Q: The target is a four helix bundle protein from bacteria, and the binder is an antibody Fv made of a VH and a VL chain, each chain numbered sequentially from its first residue.
Target sequence: MNEKTDQLSDRLLDFAVEVIKITDALPNTVAGRHVGGQLIRAGTSCGSNYEEACGAESRSDFAHKMSIVLKEVKESRFWLRLISRTEMLTPNRTEPVQDECQELCAMVAKSILTAKRRRSSD
Starting binder: VH: EVQLQQSGAELVKPGASVKLSCTASGFTIIDYPIHWVKQRPEQGLEWIGRINPGEGETKYDPKFQGKATITADTSSNSAYLQLSSLTSEDTAVYYCSRRESFRGLAYWGQGTLVTVSA VL: DIQMTQSPSSLSASLGGKVTITCKASQDVGQYLAWYQHKPGKGPRLLIHYASRLQPGIPSRFSGSGSGRDYSFSISNLEPEDIATYYCLQRLSGYTFGGGTKLEIK

The predicted pose of the binder on its target:
């Protein structure tokens, strides 16, 4: 409920903080600047879109807004994996952020499925 | 509330295998990797490995490669640790744990004692 | 693989006193360093994460500091309930515990 909502909001905020640290550490190259720009946009958008989802007017509206959150989390996952495979940073540097990103993907996806679950008596 | 309930103590013979269980309540293991940690008297804590629920991916500390096998059953909301070819060095308390975001291993089961005795 | 060297292996201290435990990593762990309390018969208890941040409900007499490869953990105003073994854990890459420090109160 409210405690779970606050907890996910805090996780997404902490994720955004770590994304910013990653992007600040990227090399000042064409690839570093491009990937950094993409990652920082996606990674900071996860939490902001979740705050909008928390204001949803129905389960259907919540599920829609949460799928936007999921899109941003999955995009962030892609850019983090790209950083690792291109070795723009040492593989260790992104590992904690990739682990959290994977967990957030699963959590947000489950929230969407739960909200879409058909239930007339709720 | 988040809880991890582990299976009971095991008394096993050298060379055998044992399978320990860890059942989650208050969350689903789909959302969170389950970790396993070994504690021997006088030896401290050792991380064994974890299973990532999304892809079923496992990762092990090299010392436990070939010794430990971690599996999960999402329908029972449980993770398992199998230990093979048991020796006296496998006598220990085994913990399951769940990570809390960037805060580390925050939730722990009560532990399962495995005693390997001839 | 990241190695963690924890010192000392044991401590004896008086009630109301202060103790300090250190962990040194074989490489920079980027403050992905936690401290745990472990008592027999119970699962470990997370005290401090991200090198210095207290977990909710943990008394402020516990503290952590450090960066890079070098980390410290302190307990001030020691109480009888602090009798335990304490561990650091790095989780930047994999998970590596320090060797532990047994704390006794004399």
């Amino acid at each position: 409920m409210n405690e779970k909502t606050d907890q996910l909001s805090d996780r997404l905020l902490d994720f955004a903080v770590e994304v910013i640290k990653i992007t600040d550490a990227l090399p000042n190259t064409v690839a570093g600047r491009h990937v950094g720009g993409q990652l920082i946009r996606a990674g900071t958008s996860c939490g902001s879109n979740y705050e909008e989802a928390c204001g949803a007017e129905s389960r259907s509206d919540f599920a829609h807004k949460m799928s936007i959150v999921l899109k941003e989390v999955k995009e962030s996952r892609f850019w983090l994996r790209l950083i690792s495979r291109t070795e723009m940073l040492t593989p260790n540097r992104t590992e904690p952020v990739q682990d959290e990103c994977q967990e957030l993907c699963a959590m947000v996806a489950k929230s969407i499925l739960t909200a879409k679950r058909r239930r007339s008596s709720d | 509330e988040v809880q991890l309930q582990q299976s009971g103590a095991e008394l096993v013979k050298p060379g055998a295998s044992v399978k320990l269980s860890c059942t989650a309540s208050g969350f689903t293991i789909i959302d969170y990797p389950i970790h396993w940690v070994k504690q021997r008297p006088e030896q401290g804590l050792e991380w064994i490995g974890r299973i990532n629920p999304g892809e079923g991916e496992t990762k092990y500390d090299p010392k436990f490669q070939g010794k430990a096998t971690i599996t999960a059953d999402t329908s029972s909301n449980s993770a398992y640790l199998q230990l093979s070819s048991l020796t006296s060095e496998d006598t220990a308390v085994y913990y399951c744990s769940r990570r809390e975001s960037f805060r580390g291993l925050a939730y722990w089961g009560q532990g399962t004692l495995v005693t390997v005795s001839a | 693989d990241i190695q963690m060297t924890q010192s000392p292996s044991s401590l004896s201290a008086s009630l109301g006193g202060k103790v300090t435990i250190t962990c040194k990593a074989s490489q920079d762990v980027g403050q992905y360093l936690a401290w745990y309390q472990h008592k027999p018969g119970k699962g470990p208890r997370l005290l401090i994460h991200y090198a210095s941040r207290l977990q909710p409900g943990i008394p402020s007499r516990f503290s952590g500091s450090g960066s890079g490869r070098d980390y410290s953990f302190s307990i001030s105003n020691l109480e009888p309930e602090d009798i335990a073994t304490y561990y650091c854990l790095q989780r930047l890459s994999g998970y590596t515990f320090g060797g532990g420090t047994k704390l006794e109160i004399k």
Structures and outcomes alike are computed, not measured: each effect comes from comparing how a structure prediction model rates the interface of one design against another. Would the VH I30V + VH F102Y mutant outcompete the parent sequence for the target?

A: No, plausibly it would lose, and by a wide margin in the predictions. VH F102, in CDR-H3, sits among target D14, F15, E18, P96, V97 and E100, while VH I30, in CDR-H1, only grazes A106. With both mutations, the model no longer places the binder reliably. Tyrosine adds a polar hydroxyl to a side chain surrounded partly by nonpolar residues, which may be the problem, though the two changes are not separated. The parent sequence stays.

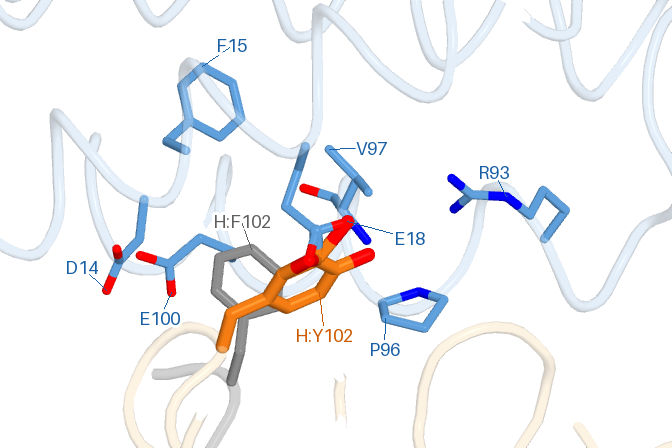
Close-up of VH F102Y, with the old side chain in gray, the new one in orange and target residues including F15, P96 and V97 in blue. In every panel, a dashed line is a polar contact in that particular model; the discussion ignores those that don't recur across predictions.

Q: Say what VH D31W + VL S93D does to the interaction with the target.

A: It tightens the interaction, by prediction, and both mutations carry forward. VH D31, in CDR-H1, lies against M107 and forms a salt bridge with K110; W31 rests on A106 instead. VL S93, in CDR-L3, hydrogen-bonds to N92 and E95, whereas D93 bonds to T90 and N92. Elsewhere VH R50 gains a salt bridge with E95 and VH N52 a hydrogen bond to Q102, but VL R91 loses its salt bridge with D99. The new polar links may outweigh the lost ones; which mutation matters is unknown.

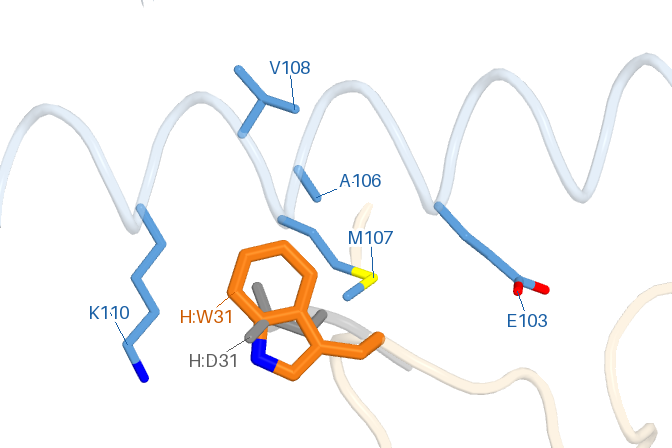
Close-up of VH D31W, with target residues including A106, M107 and K110.

Q: I wonder if you could help me understand the effect of VH Y32F + VL D93S on how well the binder recognises the target.

A: Recognition suffers, according to the predictions, so W31 and D93 remain. VH Y32, in CDR-H1, only skims R11 and E103; F32 lies more firmly against E103. VL S93 keeps the hydrogen bond to N92 but loses the one to T90. VH R50 also loses its salt bridges with E95 and D99, and VH N52 its hydrogen bond to Q102. Giving up so many polar links at once may be what costs this mutant.

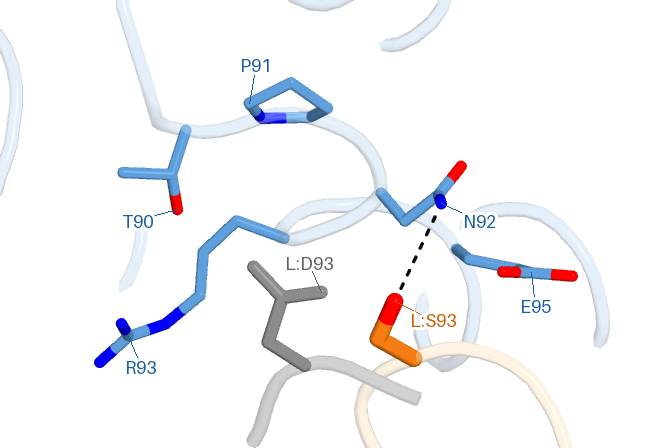
Close-up of VL D93S, with target residues T90, P91, N92, R93 and E95.

Q: Would VL Y50L + VL R91K help or hurt the interaction with the target?

A: Hurt, in the model's view, and neither mutation is kept. VL Y50, in CDR-L2, hydrogen-bonds to K21. Leucine has no polar group in its side chain, and L50 finds no steady partner, which may explain the loss. At position 91, in CDR-L3, arginine and lysine alike merely brush P96, so that swap shows little in the contacts. VH S101 gains a backbone hydrogen bond to E103, while VL D93 loses its bond to T90.

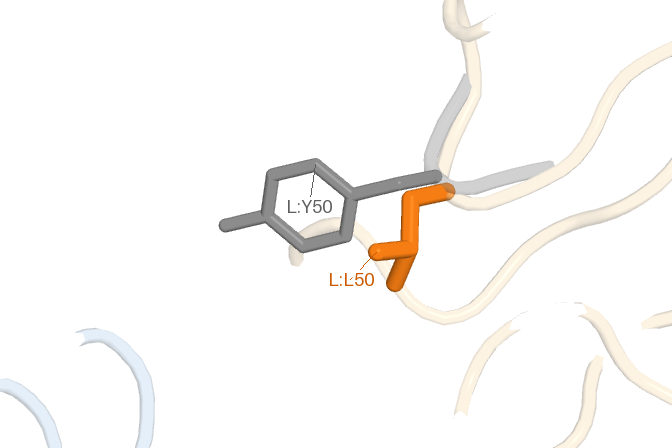
Close-up of VL Y50L, with the old binder laid onto the new pose and no target residue close enough to be drawn.

Q: Would the VH R50I + VL Y50H mutant outcompete the parent sequence?

A: No, plausibly it would lose badly. VH R50, in CDR-H2, pairs its positive charge with E95 and D99, and VL Y50 hydrogen-bonds to K21. For the mutant, the model settles on no dependable arrangement. Isoleucine carries no charge to offer those two acids, a likely part of the trouble, but the histidine could contribute too. The parent sequence is unchanged.

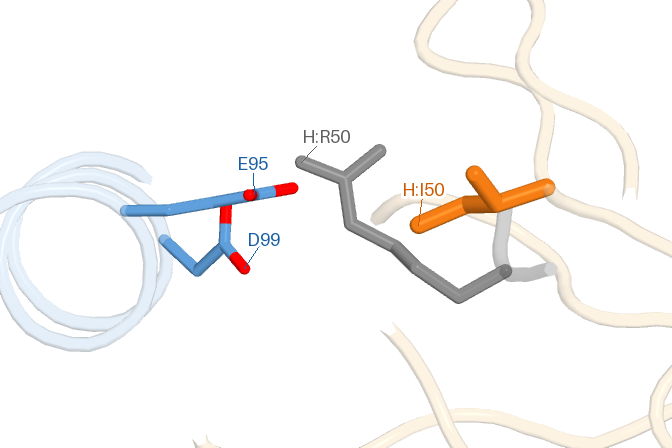
Close-up of VH R50I, with target residues E95 and D99.

Q: Say what VH S101A + VL G94A does to the interaction with the target.

A: It loosens the interaction severely, as predicted, and is set aside. VH S101, in CDR-H3, hydrogen-bonds to E100; VL G94, in CDR-L3, lightly touches N92. The mutant's placement is too uncertain to read new contacts from. Alanine lacks the serine hydroxyl, so it cannot replace that side chain's hydrogen bonding, which may matter here. The small addition at VL 94 cannot be ruled out.

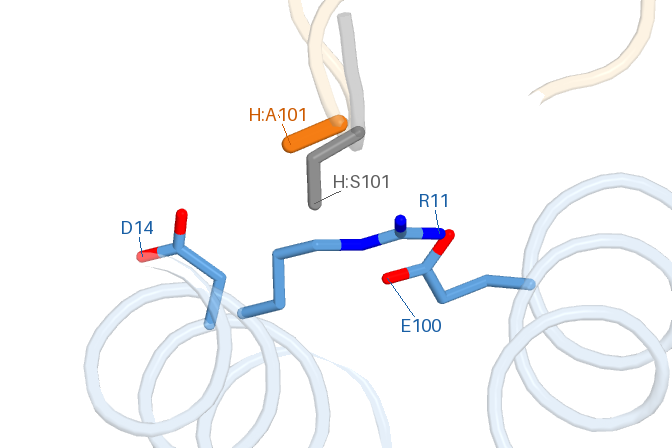
Close-up of VH S101A, with target residues R11, D14 and E100.

Q: I wonder if you could help me understand the effect of VL G30F + VL R91F on how well the binder recognises the target.

A: Recognition improves, the predictions suggest, and both phenylalanines join the parent sequence. VL G30, in CDR-L1, has no steady target contact; F30 lies against R93. At VL 91, phenylalanine only grazes P96, as arginine did. VL Y32 and L92 now both rest on P96. VH R50 loses its salt bridges with E95 and D99, and VH N52 its bond to Q102, so those contacts alone do not decide the ranking. A large aromatic side chain where glycine offered none may help, but the pair was tested together.

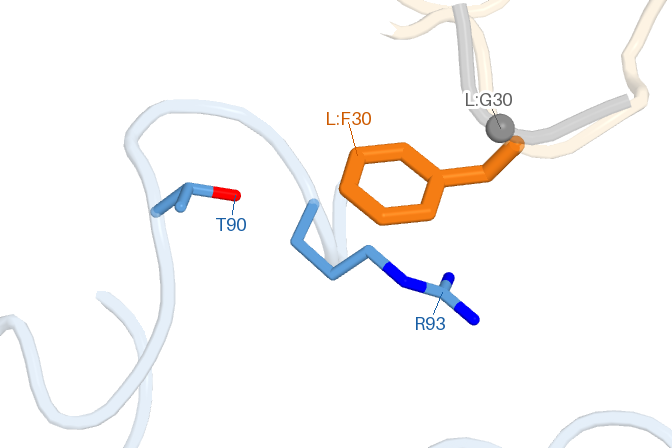
Close-up of VL G30F, with the old binder laid onto the new pose and target residues T90 and R93.

Q: Would VH W31D + VH P53L help or hurt the interaction with the target?

A: Help, as modelled, and both mutations carry forward, returning VH 31 to its original aspartate. W31 rests on A106 and K110; D31 stays against A106 and makes a backbone hydrogen bond to Q102. VH 53, in CDR-H2, has no steady contact as proline or leucine. VH R50 regains its salt bridge with D99 and N52 its hydrogen bond to Q102, while VH E55 settles on R77. VH R99 loses a salt bridge with E100. The recovered polar links may favor this mutant, but the contacts do not show what L53 adds.

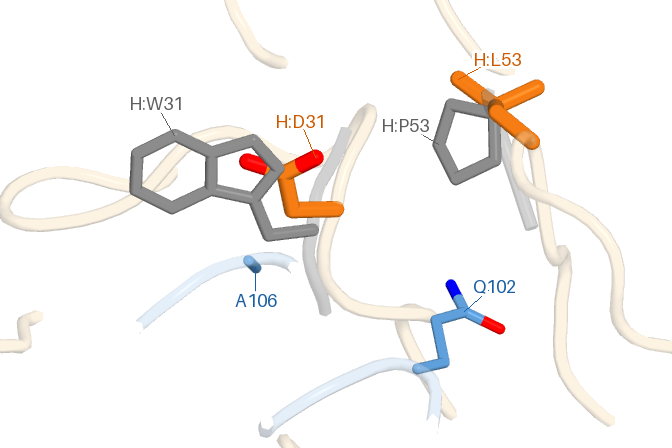
Close-up of VH W31D + VH P53L, with the old binder laid onto the new pose and target residues Q102 and A106.

Q: Would the VL F30E + VL D93S mutant outcompete the parent sequence?

A: No, plausibly it would lose. E30 replaces phenylalanine's packing on R93 with a salt bridge, a sensible pairing of opposite charges. At VL 93, aspartate hydrogen-bonds to N92 but sits near the like-charged E95; serine removes that repulsion yet barely meets N92. VH E55 also leaves R77. The lost hydrogen bond at VL 93 may outweigh the new salt bridge, though the mutations are not separated. F30 and D93 stay.

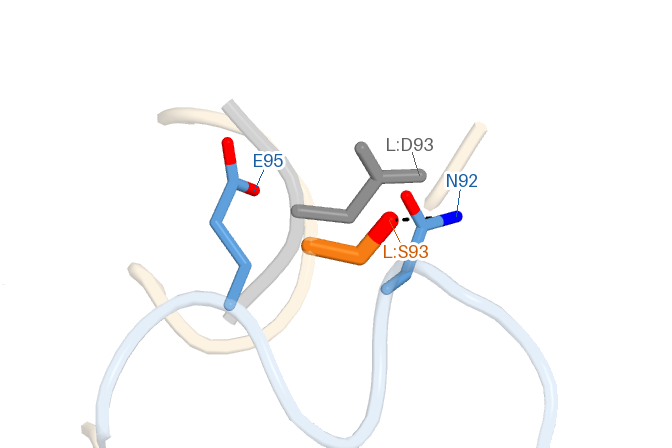
Close-up of VL D93S, with target residues N92 and E95.

Q: Say what VH S101M + VL F91G does to the interaction with the target.

A: It loosens the interaction greatly, by prediction, so neither change is kept. VH S101 lies on R11, hydrogen-bonds to E100 and makes a backbone hydrogen bond to E103. M101 keeps the backbone bond and touches R11, D14 and E100, but its nonpolar side chain cannot restore the hydrogen bond to E100, a plausible cost. VL 91 only skims P96 either way. Also lost are VH E55's packing on R77 and VH R99's hydrogen bond to the backbone of P96.

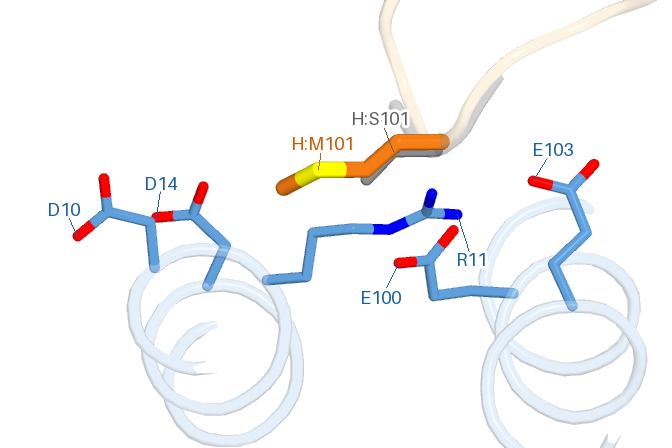
Close-up of VH S101M, with target residues D10, R11, D14, E100 and E103.

Q: I wonder if you could help me understand the effect of VH F102M + VL Y50Q on how well the binder recognises the target.

A: Recognition suffers heavily in the predictions, and the parent sequence holds. M102 still meets D14, E18, V97 and E100 but loses F15 and P96. VL Y50 hydrogen-bonds to E18 and K21 and lies against E18; Q50 has no steady contact. VH D31 gains a salt bridge with K110 but loses its backbone bond to Q102. Losing an aromatic ring at both positions may be the cost, with no way to apportion it.

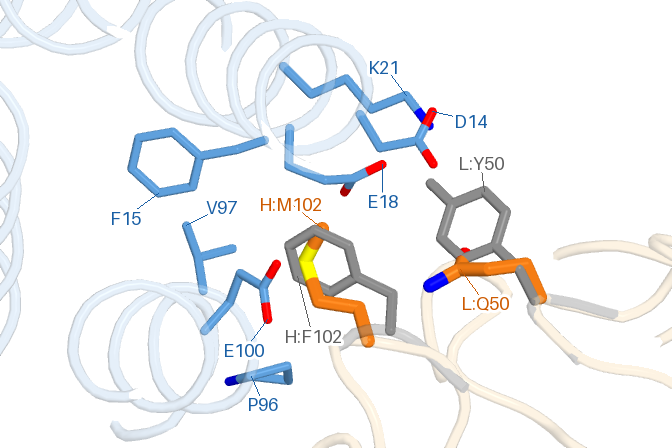
Close-up of VH F102M + VL Y50Q, with target residues including F15, E18, K21 and P96.

Q: Would VH N52H + VH F102Y help or hurt the interaction with the target?

A: Hurt, the model expects, and neither mutation is adopted. H52 keeps the hydrogen bond to Q102 and adds packing against it, so its local contacts look sound. Y102 keeps D14, E18, V97 and E100 but gives up F15 and P96. VH D31 also loses its backbone bond to Q102. The added hydroxyl may again suit this partly nonpolar site poorly, although histidine's share is unknown.

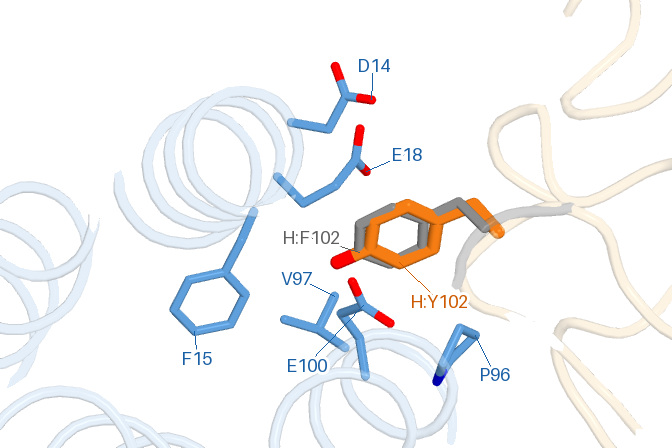
Close-up of VH F102Y, with target residues including F15, P96 and V97.

Q: Would the VH F102V + VL L92Y mutant outcompete the parent sequence?

A: No, plausibly it would lose by a large margin. VH F102 has its broad set of contacts, and VL L92, in CDR-L3, rests on R93 and P96. With valine and tyrosine in place, the predicted arrangement cannot be trusted in detail. Valine is smaller and not aromatic, so it probably fills the F102 site poorly, but tyrosine at VL 92 may also contribute. Both original residues stay.

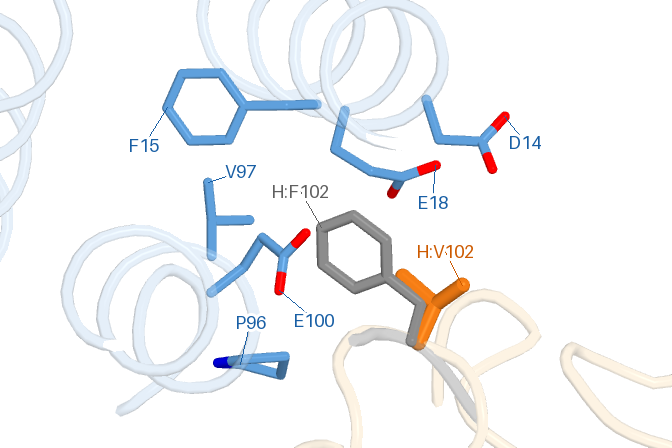
Close-up of VH F102V, with the mutant laid onto the earlier design's pose and target residues including F15, P96 and V97.

Q: Say what VL Y32K + VL L92F does to the interaction with the target.

A: It loosens the interaction markedly, as predicted, and is not carried forward. VL Y32, in CDR-L1, hydrogen-bonds to E18 and rests on E18 and P96. K32 forms a salt bridge with E18 but approaches the like-charged K21 and leaves P96. F92 keeps R93 but also leaves P96. Losing nonpolar contact with that proline from two positions may outweigh the new charge pair. VH R99 loses its salt bridge with D99 as well.

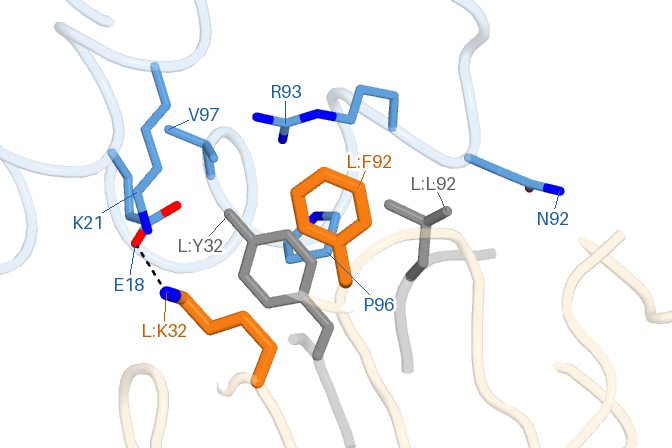
Close-up of VL Y32K + VL L92F, with target residues including E18, K21, R93 and P96.

Q: I wonder if you could help me understand the effect of VH Y32R + VH N52I on how well the binder recognises the target.

A: Recognition looks essentially the same in the predictions, so the parent sequence stays. Y32 rests on E103 and A106; R32 moves against R11, where like charges should repel. I52 trades the hydrogen bond to Q102 for packing on Q102 and E103. The whole pose shifts, and VH I30 now meets A106 and K110. These new nonpolar contacts may offset what is lost.

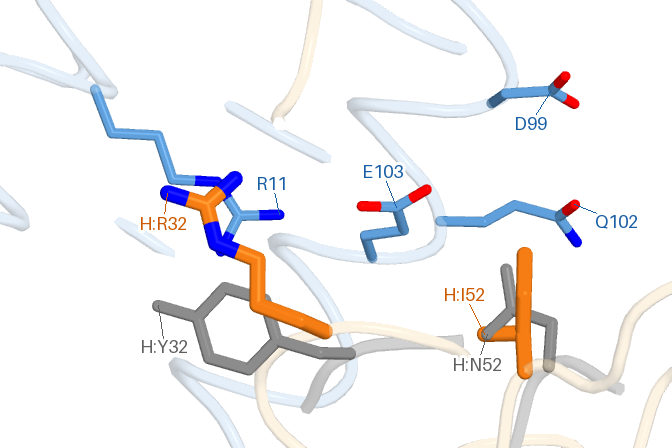
Close-up of VH Y32R + VH N52I, with the old binder laid onto the new pose and target residues R11, D99, Q102 and E103.

Q: Would VL F30R + VL F91D help or hurt the interaction with the target?

A: Hurt, by prediction, and both phenylalanines remain. R30 places a positive charge near R93, and that repulsion may explain part of the loss. D91 only brushes P96, much like F91. VH N52 gains a hydrogen bond to D99, but VH R99 loses its hydrogen bond to the backbone of P96 and its packing on D99.

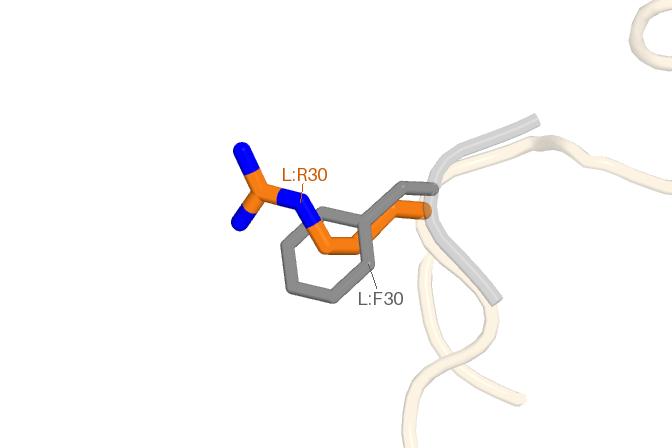
Close-up of VL F30R, with the old binder laid onto the new pose and no target residue close enough to be drawn.

Q: Would the VH D31S + VL R53K mutant outcompete the parent sequence?

A: Plausibly not; they look evenly matched, and the parent sequence is kept. S31 retains the backbone hydrogen bond to Q102, which does not depend on the side chain, but drops the packing on A106. VL R53, in CDR-L2, has a salt bridge with D14; K53 has the same charge but only grazes that residue. Those losses carry little predicted cost together.

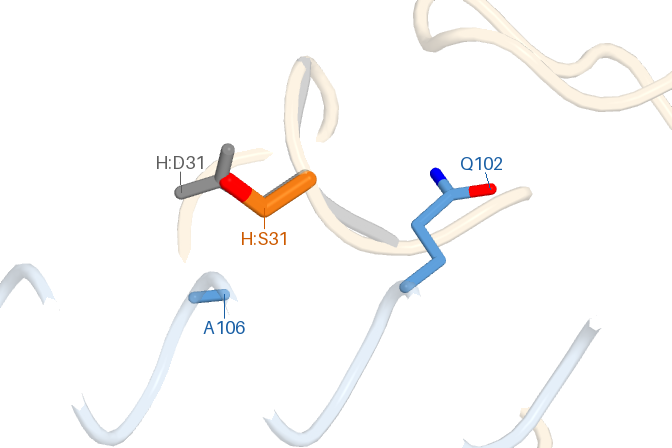
Close-up of VH D31S, with target residues Q102 and A106.

Q: Which design is best overall, and how does it differ from the start?

A: It is the parent sequence as it now stands, with VH P53L, VL G30F, VL R91F and VL S93D. It is predicted to be far better than the start, though whether it really binds is unknown.
Final binder: VH: EVQLQQSGAELVKPGASVKLSCTASGFTIIDYPIHWVKQRPEQGLEWIGRINLGEGETKYDPKFQGKATITADTSSNSAYLQLSSLTSEDTAVYYCSRRESFRGLAYWGQGTLVTVSA VL: DIQMTQSPSSLSASLGGKVTITCKASQDVFQYLAWYQHKPGKGPRLLIHYASRLQPGIPSRFSGSGSGRDYSFSISNLEPEDIATYYCLQFLDGYTFGGGTKLEIK

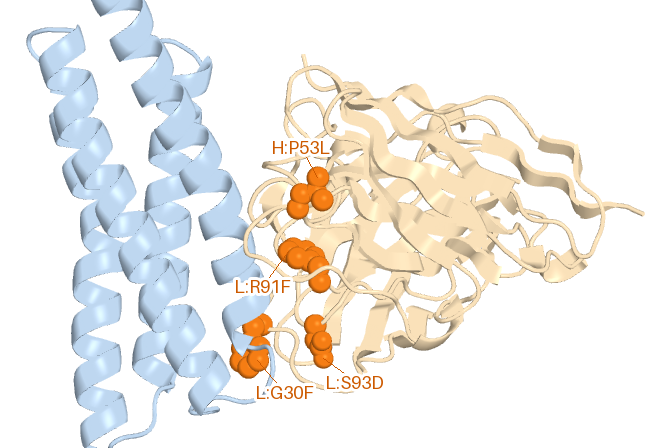
The whole final complex, with the target in pale blue, the binder in pale orange and the side chains that differ from the start as orange spheres.

Q: What does this target want from a binder?

A: The predictions favor an aromatic, nonpolar side chain at VH 102, set among D14, F15, E18, P96, V97 and E100. Tyrosine, methionine and valine all lose there, though always alongside another mutation. Next to it, VH 101 favors a small side chain that can hydrogen-bond to E100; alanine and methionine both fare far worse in pairs.

The target's acids E95, D99, E100 and E103 suit positive charge, supplied by VH R50, K59 and R99. Replacing R50 with isoleucine is risky, although its salt bridges come and go even among improved designs.

On the light chain, tyrosine is favored at VL 50, near E18 and K21, over leucine, histidine or glutamine. VL Y32 and L92 both reach P96, and the mutant that takes both away from it does badly. Phenylalanine at VL 30 suits R93 better than arginine, which brings like charge; glutamate pairs with R93 but still loses in its combination. Aspartate at VL 93 is favored over serine despite its closeness to E95. At VL 91 and VH 53, contacts are too slight to explain a preference.

VH 31, 32 and 52 and VL 53 look more forgiving: some of their contacts can go without a clear predicted penalty. Because every mutant carries two mutations, these preferences are leads for single-mutation tests, not settled rules.